The target, serine/arginine repetitive matrix protein 1 from Actinomyces (possibly a single domain): MTACGSQEPSAASPSPAPAPASSGPAAGTRSPGEVDGAPYWSVPADVPGWSVRTMDQDGKNQLGNAVGCLFTTSQDVYQTSGRTDREETDLQAEKTTHSYEGSQVTNVSFSPAQDDLTAVKDGAGNAIETRHLEWTYTGADQQDYRGTMYLRVFTTTHMPVLMRVMYACPAGAYSATELETLMKGTALNDPGPADMDG

The starting binder, an 89-residue minibinder: MTEEELKEKVKEILRENLKSSGALKIKNAIKELVEEFGDLIEGAKVALEGIKEVLREGKLGFMEILIASSVKDIMEDYLEELEKEAAAQ

Predicted structure:
């Protein structure tokens, strides 16, 4: 193998996300997760080989790389029904395993959902419990894809939310080391005193 | 508006927004259309048909499928709540 000193030569100037400075009436949106607000995501900046595709659009951030991998975080308003974070998160994990039914993809396989206390952290580095799913599928283009998701519902925050972080690639490009790097730069901020069991 | 017009507007919202917006914005826009339609139960059913048609079309990328499915799940929950309220009458 020739030692190719290739750095990311064409990673120069991905289109930067537009940065709307404020959303104004979401009062304290610079700090939307104050004690009684909703949790929110921070995503890594300046990861080599990765560029911003969407930043802070309706609770969504998305990064992409040149080989077709995507890293996506989302915050979605959630309607609770008196269940705990664990119960709602387990329900949403189960629903996720059916998310490809009726779509153009085939050969869908999900791992059993598993507890995770290591991958998702708040802004101070404290672990946040999530459910962890992995899956594979064959796209309409007949190529295989692999994804990983961590998800958590917060039922007791001021605005209940479903929080998700997803990493997905063409199967040959998927890298657990890359996912670890991205997750180290990611924070789920202002979760409050929420407890998985209430 | 007719059922066919509602369904086509729902599909248009999805096609225009799945690449750039989160599920919250898309769901809110669809619920506004259902409210404009007036018959909330039938409107929610028609909106769900539109979402499922977009999922079947084979034009969505990996993450777009997950976002569209999240919108579908939220709308299914909305329809379920509407049906429970109607049954309690």
């Amino acid at each position: 193998m020739t030692a190719c000193g290739s750095q990311e030569p064409s990673a120069a100037s991905p289109s930067p996300a537009p940065a709307p400075a404020s959303s104004g009436p979401a009062a304290g949106t610079r700090s939307p997760g104050e004690v009684d607000g909703a949790p929110y995501w921070s995503v890594p900046a300046d990861v080599p080989g990765w560029s911003v595709r969407t930043m802070d659009q309706d609770g969504k951030n998305q990064l992409g790389n040149a080989v077709g991998c995507l890293f996506t975080t989302s915050q979605d308003v959630y309607q609770t029904s008196g269940r705990t974070d664990r119960e709602e998160t387990d329900l949403q994990a189960e629903k996720t395993t059916h998310s490809y039914e009726g779509s153009q993809v085939t050969n869908v396989s999900f791992s059993p959902a598993q507890d995770d206390l290591t991958a998702v952290k708040d802004g101070a580095g404290n672990a946040i419990e999530t459910r962890h799913l992995e899956w594979t599928y064959t796209g309409a283009d007949q190529q295989d894809y692999r994804g990983t998701m961590y998800l958590r519902v917060f039922t007791t925050t001021h605005m209940p939310v479903l929080m998700r972080v997803m990493y997905a690639c063409p199967a040959g490009a998927y890298s657990a080391t890359e996912l670890e790097t991205l997750m180290k730069g990611t924070a789920l901020n202002d979760p409050g005193p929420a407890d998985m069991d209430g | 508006m007719t059922e066919e017009e509602l369904k086509e507007k729902v599909k248009e919202i999805l096609r225009e927004n799945l690449k750039s917006s989160g599920a919250l914005k898309i769901k809110n826009a669809i619920k506004e259309l259902v409210e404009e339609f007036g018959d909330l139960i039938e409107g929610a059913k028609v909106a769900l048909e539109g979402i499922k048609e977009v999922l079947r079309e084979g034009k969505l990328g990996f993450m777009e499928i997950l976002i569209a499915s999240s919108v579908k799940d939220i709308m299914e929950d909305y329809l379920e709540e509407l049906e429970k309220e109607a049954a309690a009458q």

The target's site spans strands bearing Lys60, Leu70, Thr72 and Met166, a helix bearing Ser99 and Tyr100, and loops bearing Asp58 and Gln104. All structures and outcomes here are computed predictions of the interface, untested by experiment. Each design is made from the best one so far, the incumbent, and compared with it. Edits always name binder residues.

## Design 1: positions 20 and 22

Does Ser20→Leu/Gly22→His help or hurt, given that both loop residues only graze the target near Gln57? Neither, by prediction, so the start remains the incumbent. His22 rests against target Asp58 and Asp76 to no evident benefit, while Leu20 stays peripheral.

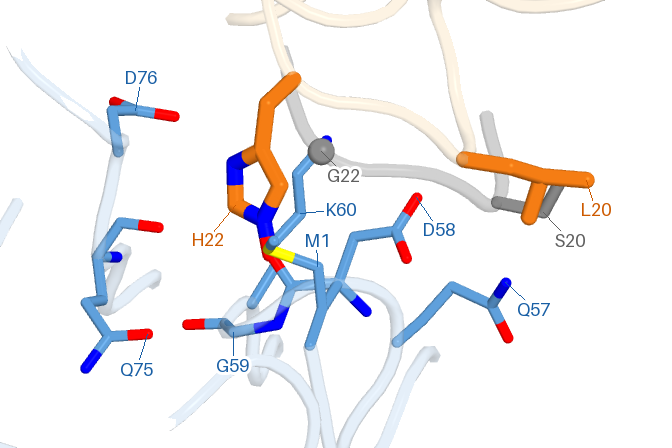
Ser20→Leu/Gly22→His near target Gln57, Asp58 and Asp76, with old side chains gray, new ones orange and target residues blue. These views use one predicted model apiece and draw its polar contacts as dashes; the text goes by what most predictions agree on, which may be fewer bonds.

## Design 2: positions 62, 66 and 81

Binder Phe62 sits against target Tyr100, Trp135, Tyr137 and Ala168, Leu66 meets target Met166, and Glu81 has no steady partner. Which way, if any, does Phe62→Gln/Leu66→Tyr/Glu81→Leu move predicted binding? Downward. Tyr66 reaches more of the target, but Gln62 leaves the aromatic cluster. A polar amide may suit this greasy patch poorly, though no edit is isolated.

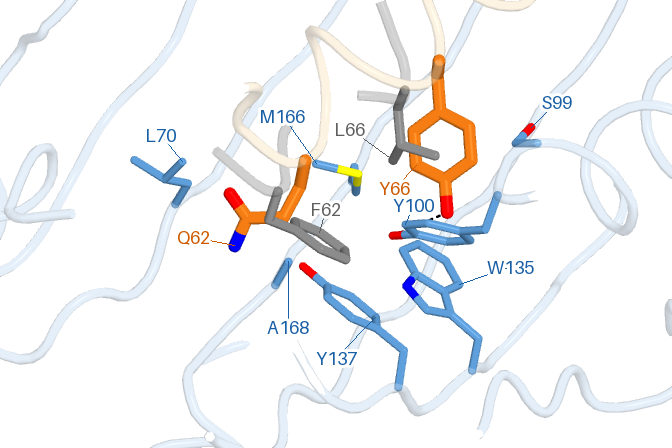
Phe62→Gln/Leu66→Tyr among target Tyr100, Trp135, Tyr137 and Met166.

## Design 3: position 21

Binder Ser21 brushes target Gln57, Asp58 and Lys60. Does Ser21→Leu cost us anything? No, it gains predicted binding and gives a new incumbent. Leu21 lies against target Asp58, and its backbone hydrogen-bonds to target Lys60. Farther away, binder Leu55 and Phe62 gain backbone bonds to target Gln104 and Tyr100, respectively. The larger side chain probably seats the loop and steadies the whole pose.

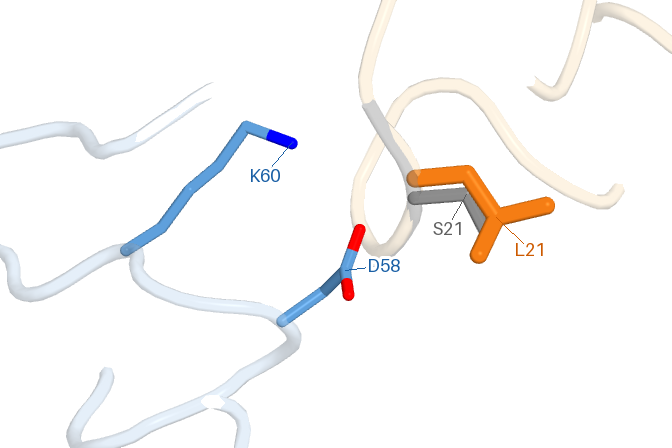
Ser21→Leu beside target Asp58 and Lys60, with the old binder overlaid on the new pose.

## Design 4: positions 55, 56 and 58

Binder Leu55 touches target Ser103 and, like Gly58, bonds through its backbone to target Gln104, which Arg56 skims. Does Leu55→Gly/Arg56→Tyr/Gly58→Asp help or hurt? Neither in the model, and the incumbent stays. Gly55 lets go, but Tyr56 meets target Gly102 and makes a backbone bond to Gln104, which binder Asp58 also touches. Gains seem to offset losses.

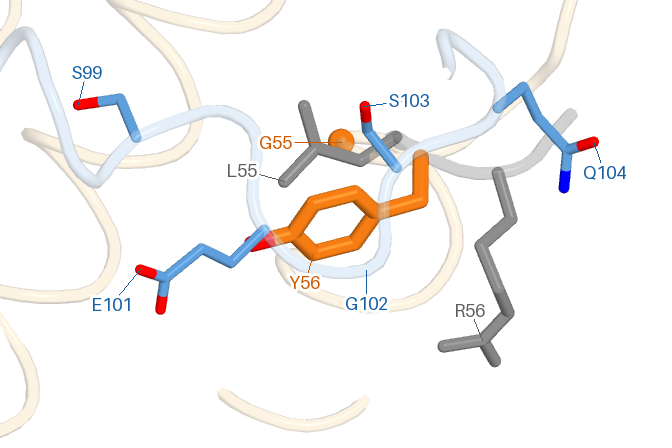
Leu55→Gly/Arg56→Tyr beside target Gly102, Ser103 and Gln104.

## Design 5: positions 58, 59 and 70

The backbones of binder Gly58 and Lys59 bond to target Gln104, while binder Ser70 has no lasting contact. Where does Gly58→Asn/Lys59→Leu/Ser70→Tyr take predicted binding? Sharply downward. No reliable pose emerges, so contacts cannot explain the drop.

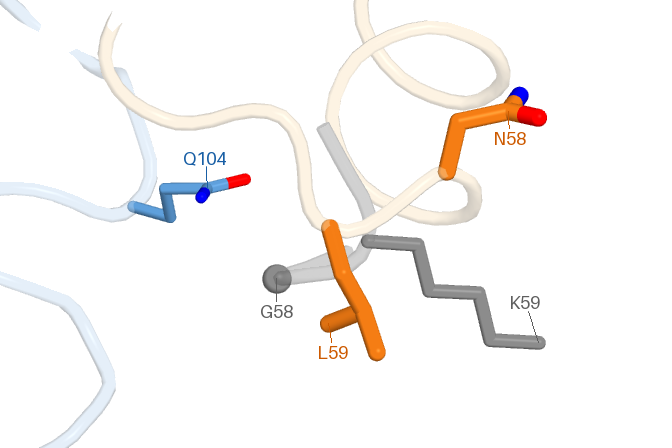
Gly58→Asn/Lys59→Leu near target Gln104, with the variant overlaid on the earlier pose.

## Design 6: positions 55, 62 and 65

Binder Leu55 holds target Ser103 and Gln104, Phe62 occupies the aromatic cluster, and Ile65 touches target Tyr100 and Gln104. Is there a cost to Leu55→Phe/Phe62→Glu/Ile65→Arg? Yes, predicted binding falls. Glu62 hydrogen-bonds to target Tyr100 and Tyr137, and Arg65 to target Ser99 and Tyr100, while Phe55 hardly engages. The new bonds may not repay the cost of stripping water from two charges.

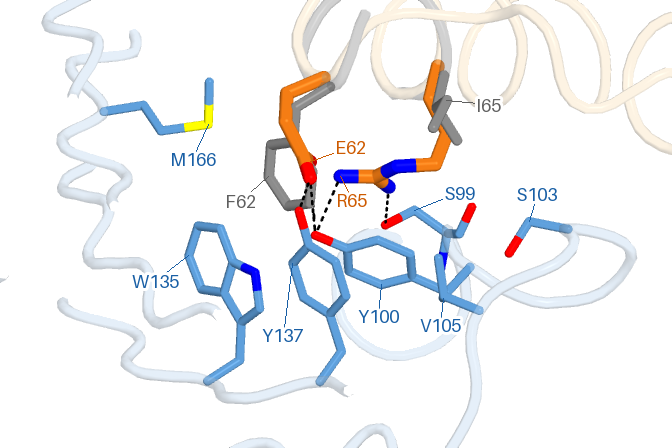
Phe62→Glu/Ile65→Arg among target Ser99, Tyr100 and Tyr137.

## Design 7: positions 66 and 73

Binder Leu66 nestles against target Thr96, Tyr100 and Arg164, and Asp73 just reaches target Lys95. Does Leu66→Trp/Asp73→Tyr help or hurt? It hurts predicted binding badly, leaving no dependable pose. Tryptophan may be too bulky here, but the tyrosine could also contribute.

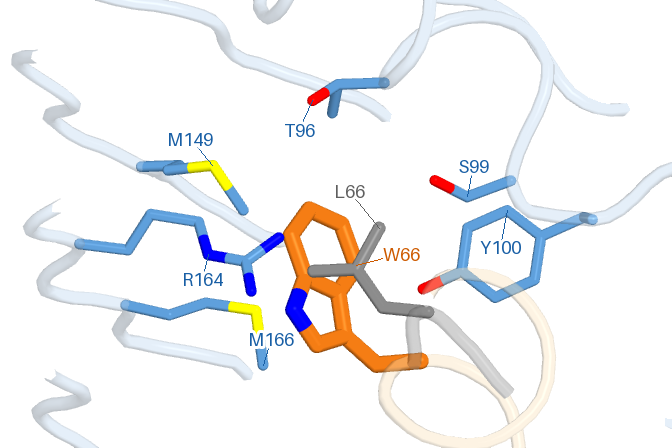
Leu66→Trp among target Thr96, Tyr100, Arg164 and Met166.

## Design 8: positions 62 and 73

With binder Phe62 in the aromatic cluster and Asp73 near target Lys95, in what direction does Phe62→Trp/Asp73→Leu move predicted binding? Far downward. The binder cannot be placed with confidence, so crowding by the larger ring is only a guess.

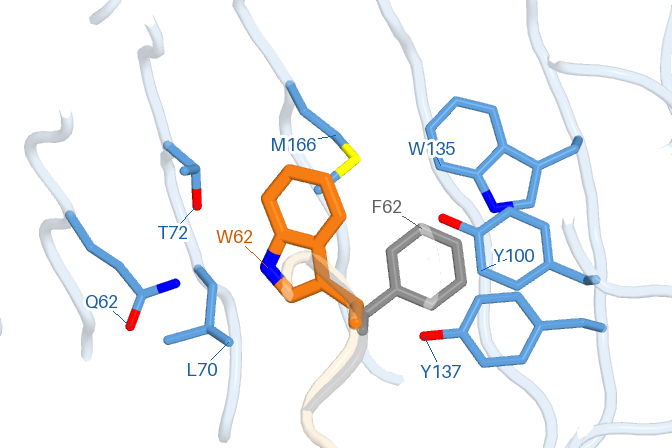
Phe62→Trp near target Tyr100, Trp135 and Tyr137, with the variant overlaid on the earlier pose.

## Design 9: positions 60 and 69

Binder Leu60 makes a backbone bond to target Gln104, and Ser69 hydrogen-bonds to the backbone of target Ser99. Does Leu60→Gln/Ser69→Phe cost us anything? Yes, a great deal of predicted binding. Gln60 disengages, and Phe69 leans on target His98 and Ser99 without the hydrogen bond. Binder Leu55 also loses its hold, suggesting that the edits disturb the fit along the target loop.

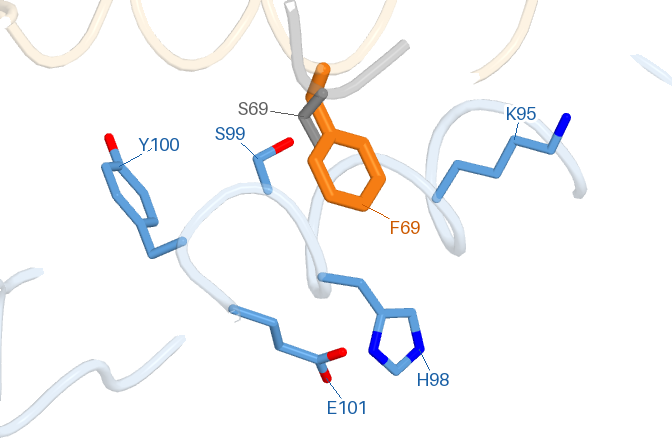
Ser69→Phe beside target His98 and Ser99.

## Design 10: positions 19, 59 and 73

Binder Lys19 and Asp73 graze target Lys60 and Lys95, respectively, and the Lys59 backbone bonds to target Gln104. Does Lys19→Asn/Lys59→Glu/Asp73→Asn help or hurt? Neither, as modelled, and the incumbent stands. Asn19 gains a backbone bond to target Lys60 and Asn73 settles against target Lys95, perhaps balancing the reduced contact with target Gln104.

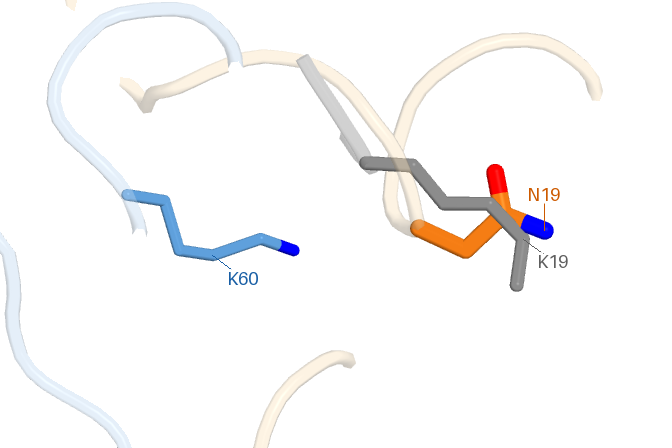
Lys19→Asn beside target Lys60.

## Design 11: positions 21, 25 and 60

Target Asp58 has binder Leu21 against it and a salt bridge to binder Lys25, while the Leu60 backbone bonds to target Gln104. Which way does Leu21→Ile/Lys25→Thr/Leu60→Ala move predicted binding? Downward. Ile21 makes only glancing contact, Thr25 replaces the salt bridge with a hydrogen bond, and Ala60 detaches. Any of these losses could account for the decline.

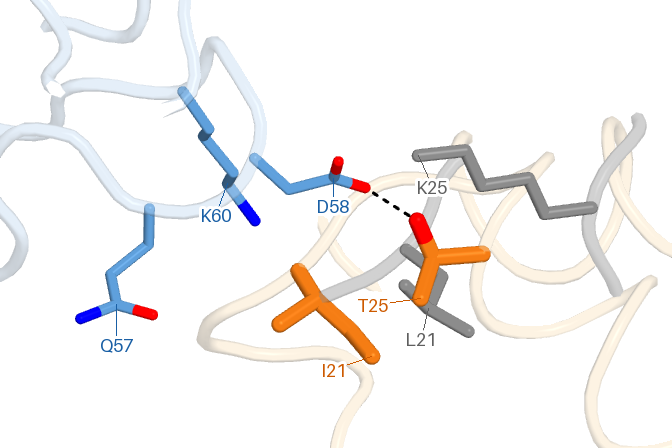
Leu21→Ile/Lys25→Thr near target Gln57, Asp58 and Lys60.

## Design 12: positions 56 and 63

Binder Arg56 skims target Gly102 and Gln104, and Met63 lies on target Thr72 and Met166. Does Arg56→Lys/Met63→Trp carry a cost? No, predicted binding improves, and this design becomes the incumbent. Trp63 keeps both partners and adds target Lys60, Ser74 and Arg164. The pose shifts, moving binder Phe62 toward target Leu70 and Tyr145. Lys56 remains marginal, so the broad ring covering the strands is a plausible cause, though it is not tested alone.

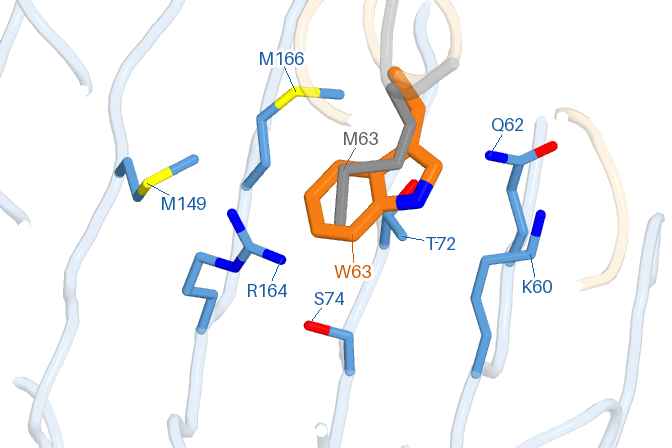
Met63→Trp against target Lys60, Thr72, Ser74, Arg164 and Met166.

## Design 13: positions 62, 63 and 66

Binder Phe62 now touches a patch including target Leu70, Tyr137 and Met166, Trp63 spans the strands, and Leu66 meets target Tyr100. Does Phe62→Pro/Trp63→Met/Leu66→Ile help or hurt? It helps predicted binding, and all three edits pass into the incumbent.

In another shifted pose, Pro62 rests on target Leu70 and Met166 and keeps the backbone bond to Tyr100. Met63 contacts target Thr72, Met149, Arg164 and Met166, while Ile66 fits against target Thr96, Ser99 and Tyr100. Proline is often comfortable at the start of a helix, as here, and the more compact set may fit better together.

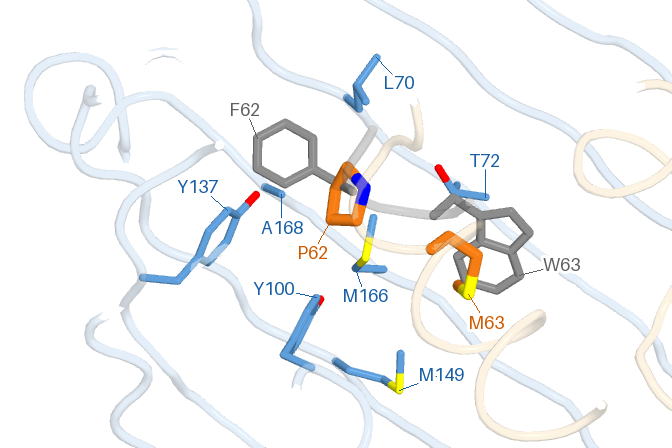
Phe62→Pro/Trp63→Met among target Leu70, Thr72, Tyr100 and Met166.

## Design 14: positions 62, 65 and 66

Binder Pro62 sits on target Leu70 and Met166, while Ile65 and Ile66 both touch target Tyr100. In what direction does Pro62→Val/Ile65→Leu/Ile66→Tyr send predicted binding? Steeply downward. There is no trustworthy pose to explain why, although the result echoes the earlier designs with a ring at binder position 66.

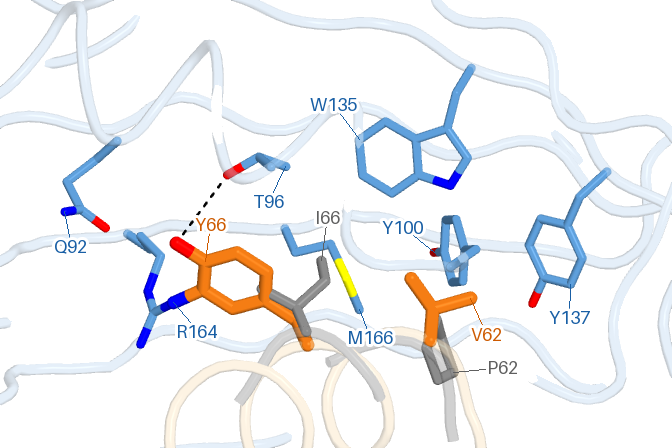
Pro62→Val/Ile66→Tyr near target Thr96, Tyr100 and Met166.

## Design 15: positions 21, 62 and 66

Binder Leu21 covers target Asp58, Pro62 meets target Leu70 and Met166, and Ile66 lies along the target helix. Do we lose anything with Leu21→Ser/Pro62→Tyr/Ile66→Phe? Yes, modelled binding weakens. Tyr62 bonds to the backbone of target Gly68, and Phe66 reaches target Trp135, Met149 and Met166. However, the pose shifts and packing on target Asp58 and Ser103 is lost. Undoing the favorable Leu21 edit probably contributes.

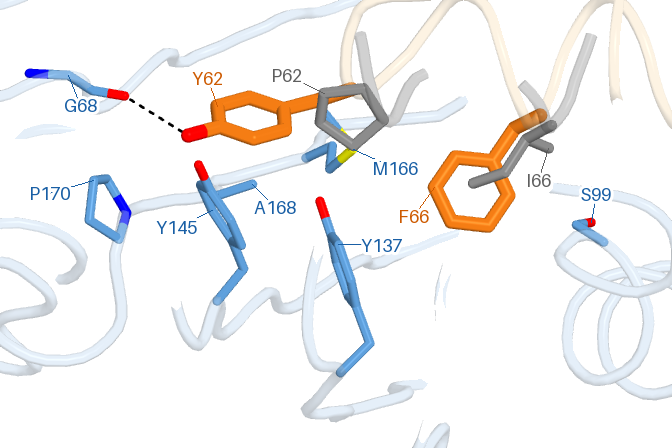
Pro62→Tyr/Ile66→Phe near target Gly68, Ser99, Tyr145 and Met166.

## Design 16: positions 18, 20 and 66

Binder Leu18 and Ser20 lightly touch target Lys60, and Ile66 contacts target Thr96, Ser99 and Tyr100. Does Leu18→Glu/Ser20→Trp/Ile66→Arg help or hurt? It hurts greatly in the prediction. The pose moves, Glu18 forms a salt bridge with target Arg53, and Trp20 finds little to hold. Arg66 lands beside target Arg164, where repulsion likely compounds the loss of helix packing.

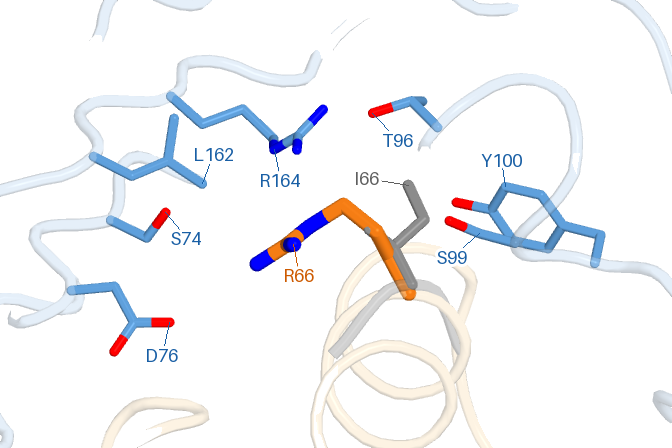
Ile66→Arg near target Thr96, Tyr100 and Arg164.

## Design 17: position 62

Binder Pro62 lies against target Leu70 and Met166. Which way, if any, does Pro62→Ser move predicted binding? Downward. Ser62 hydrogen-bonds to target Tyr100 but gives up both nonpolar contacts, and binder Leu55, Met63 and Ile66 lose packing too. This lone edit suggests that proline's ring both covers the patch and helps position its neighbors.

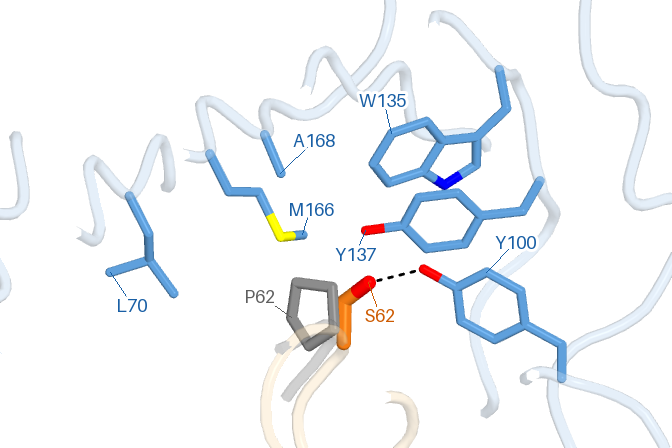
Pro62→Ser among target Leu70, Tyr100 and Met166.

## What the predictions favor

The best overall is design 13, with a confidently modelled interface and predicted binding far better than the start. It carries Ser21→Leu/Arg56→Lys/Phe62→Pro/Leu66→Ile.

Its sequence: MTEEELKEKVKEILRENLKSLGALKIKNAIKELVEEFGDLIEGAKVALEGIKEVLKEGKLGPMEIIIASSVKDIMEDYLEELEKEAAAQ

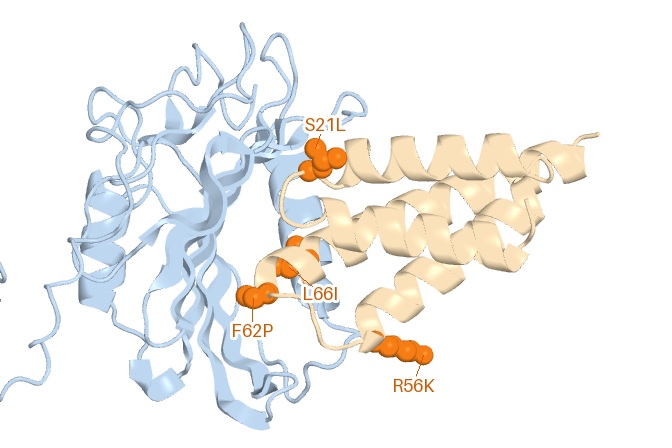
The whole final complex, with the target pale blue, the binder pale orange and side chains that differ from the start as orange spheres.

Around target Asp58 and Lys60, the predictions favor leucine at binder position 21, the only gain traced to a single edit, with binder Lys25 supplying a salt bridge. At the target's Ser103 and Gln104, binder Leu55 provides packing, while the hydrogen bonds come from the backbone and several side chains are tolerated.

The core favors compact nonpolar binder residues: Pro62 on target Leu70 and Met166, Met63 across the strands, and Ile65 and Ile66 around target Tyr100, with small Ser69 beside target Ser99. Tryptophan also serves at 63 alongside Phe62 and Leu66.

The predictions disfavor polar or charged residues at 62, aromatic rings or arginine at 66, and phenylalanine at 69. Apart from serine at 62, these cautions rest on combined edits.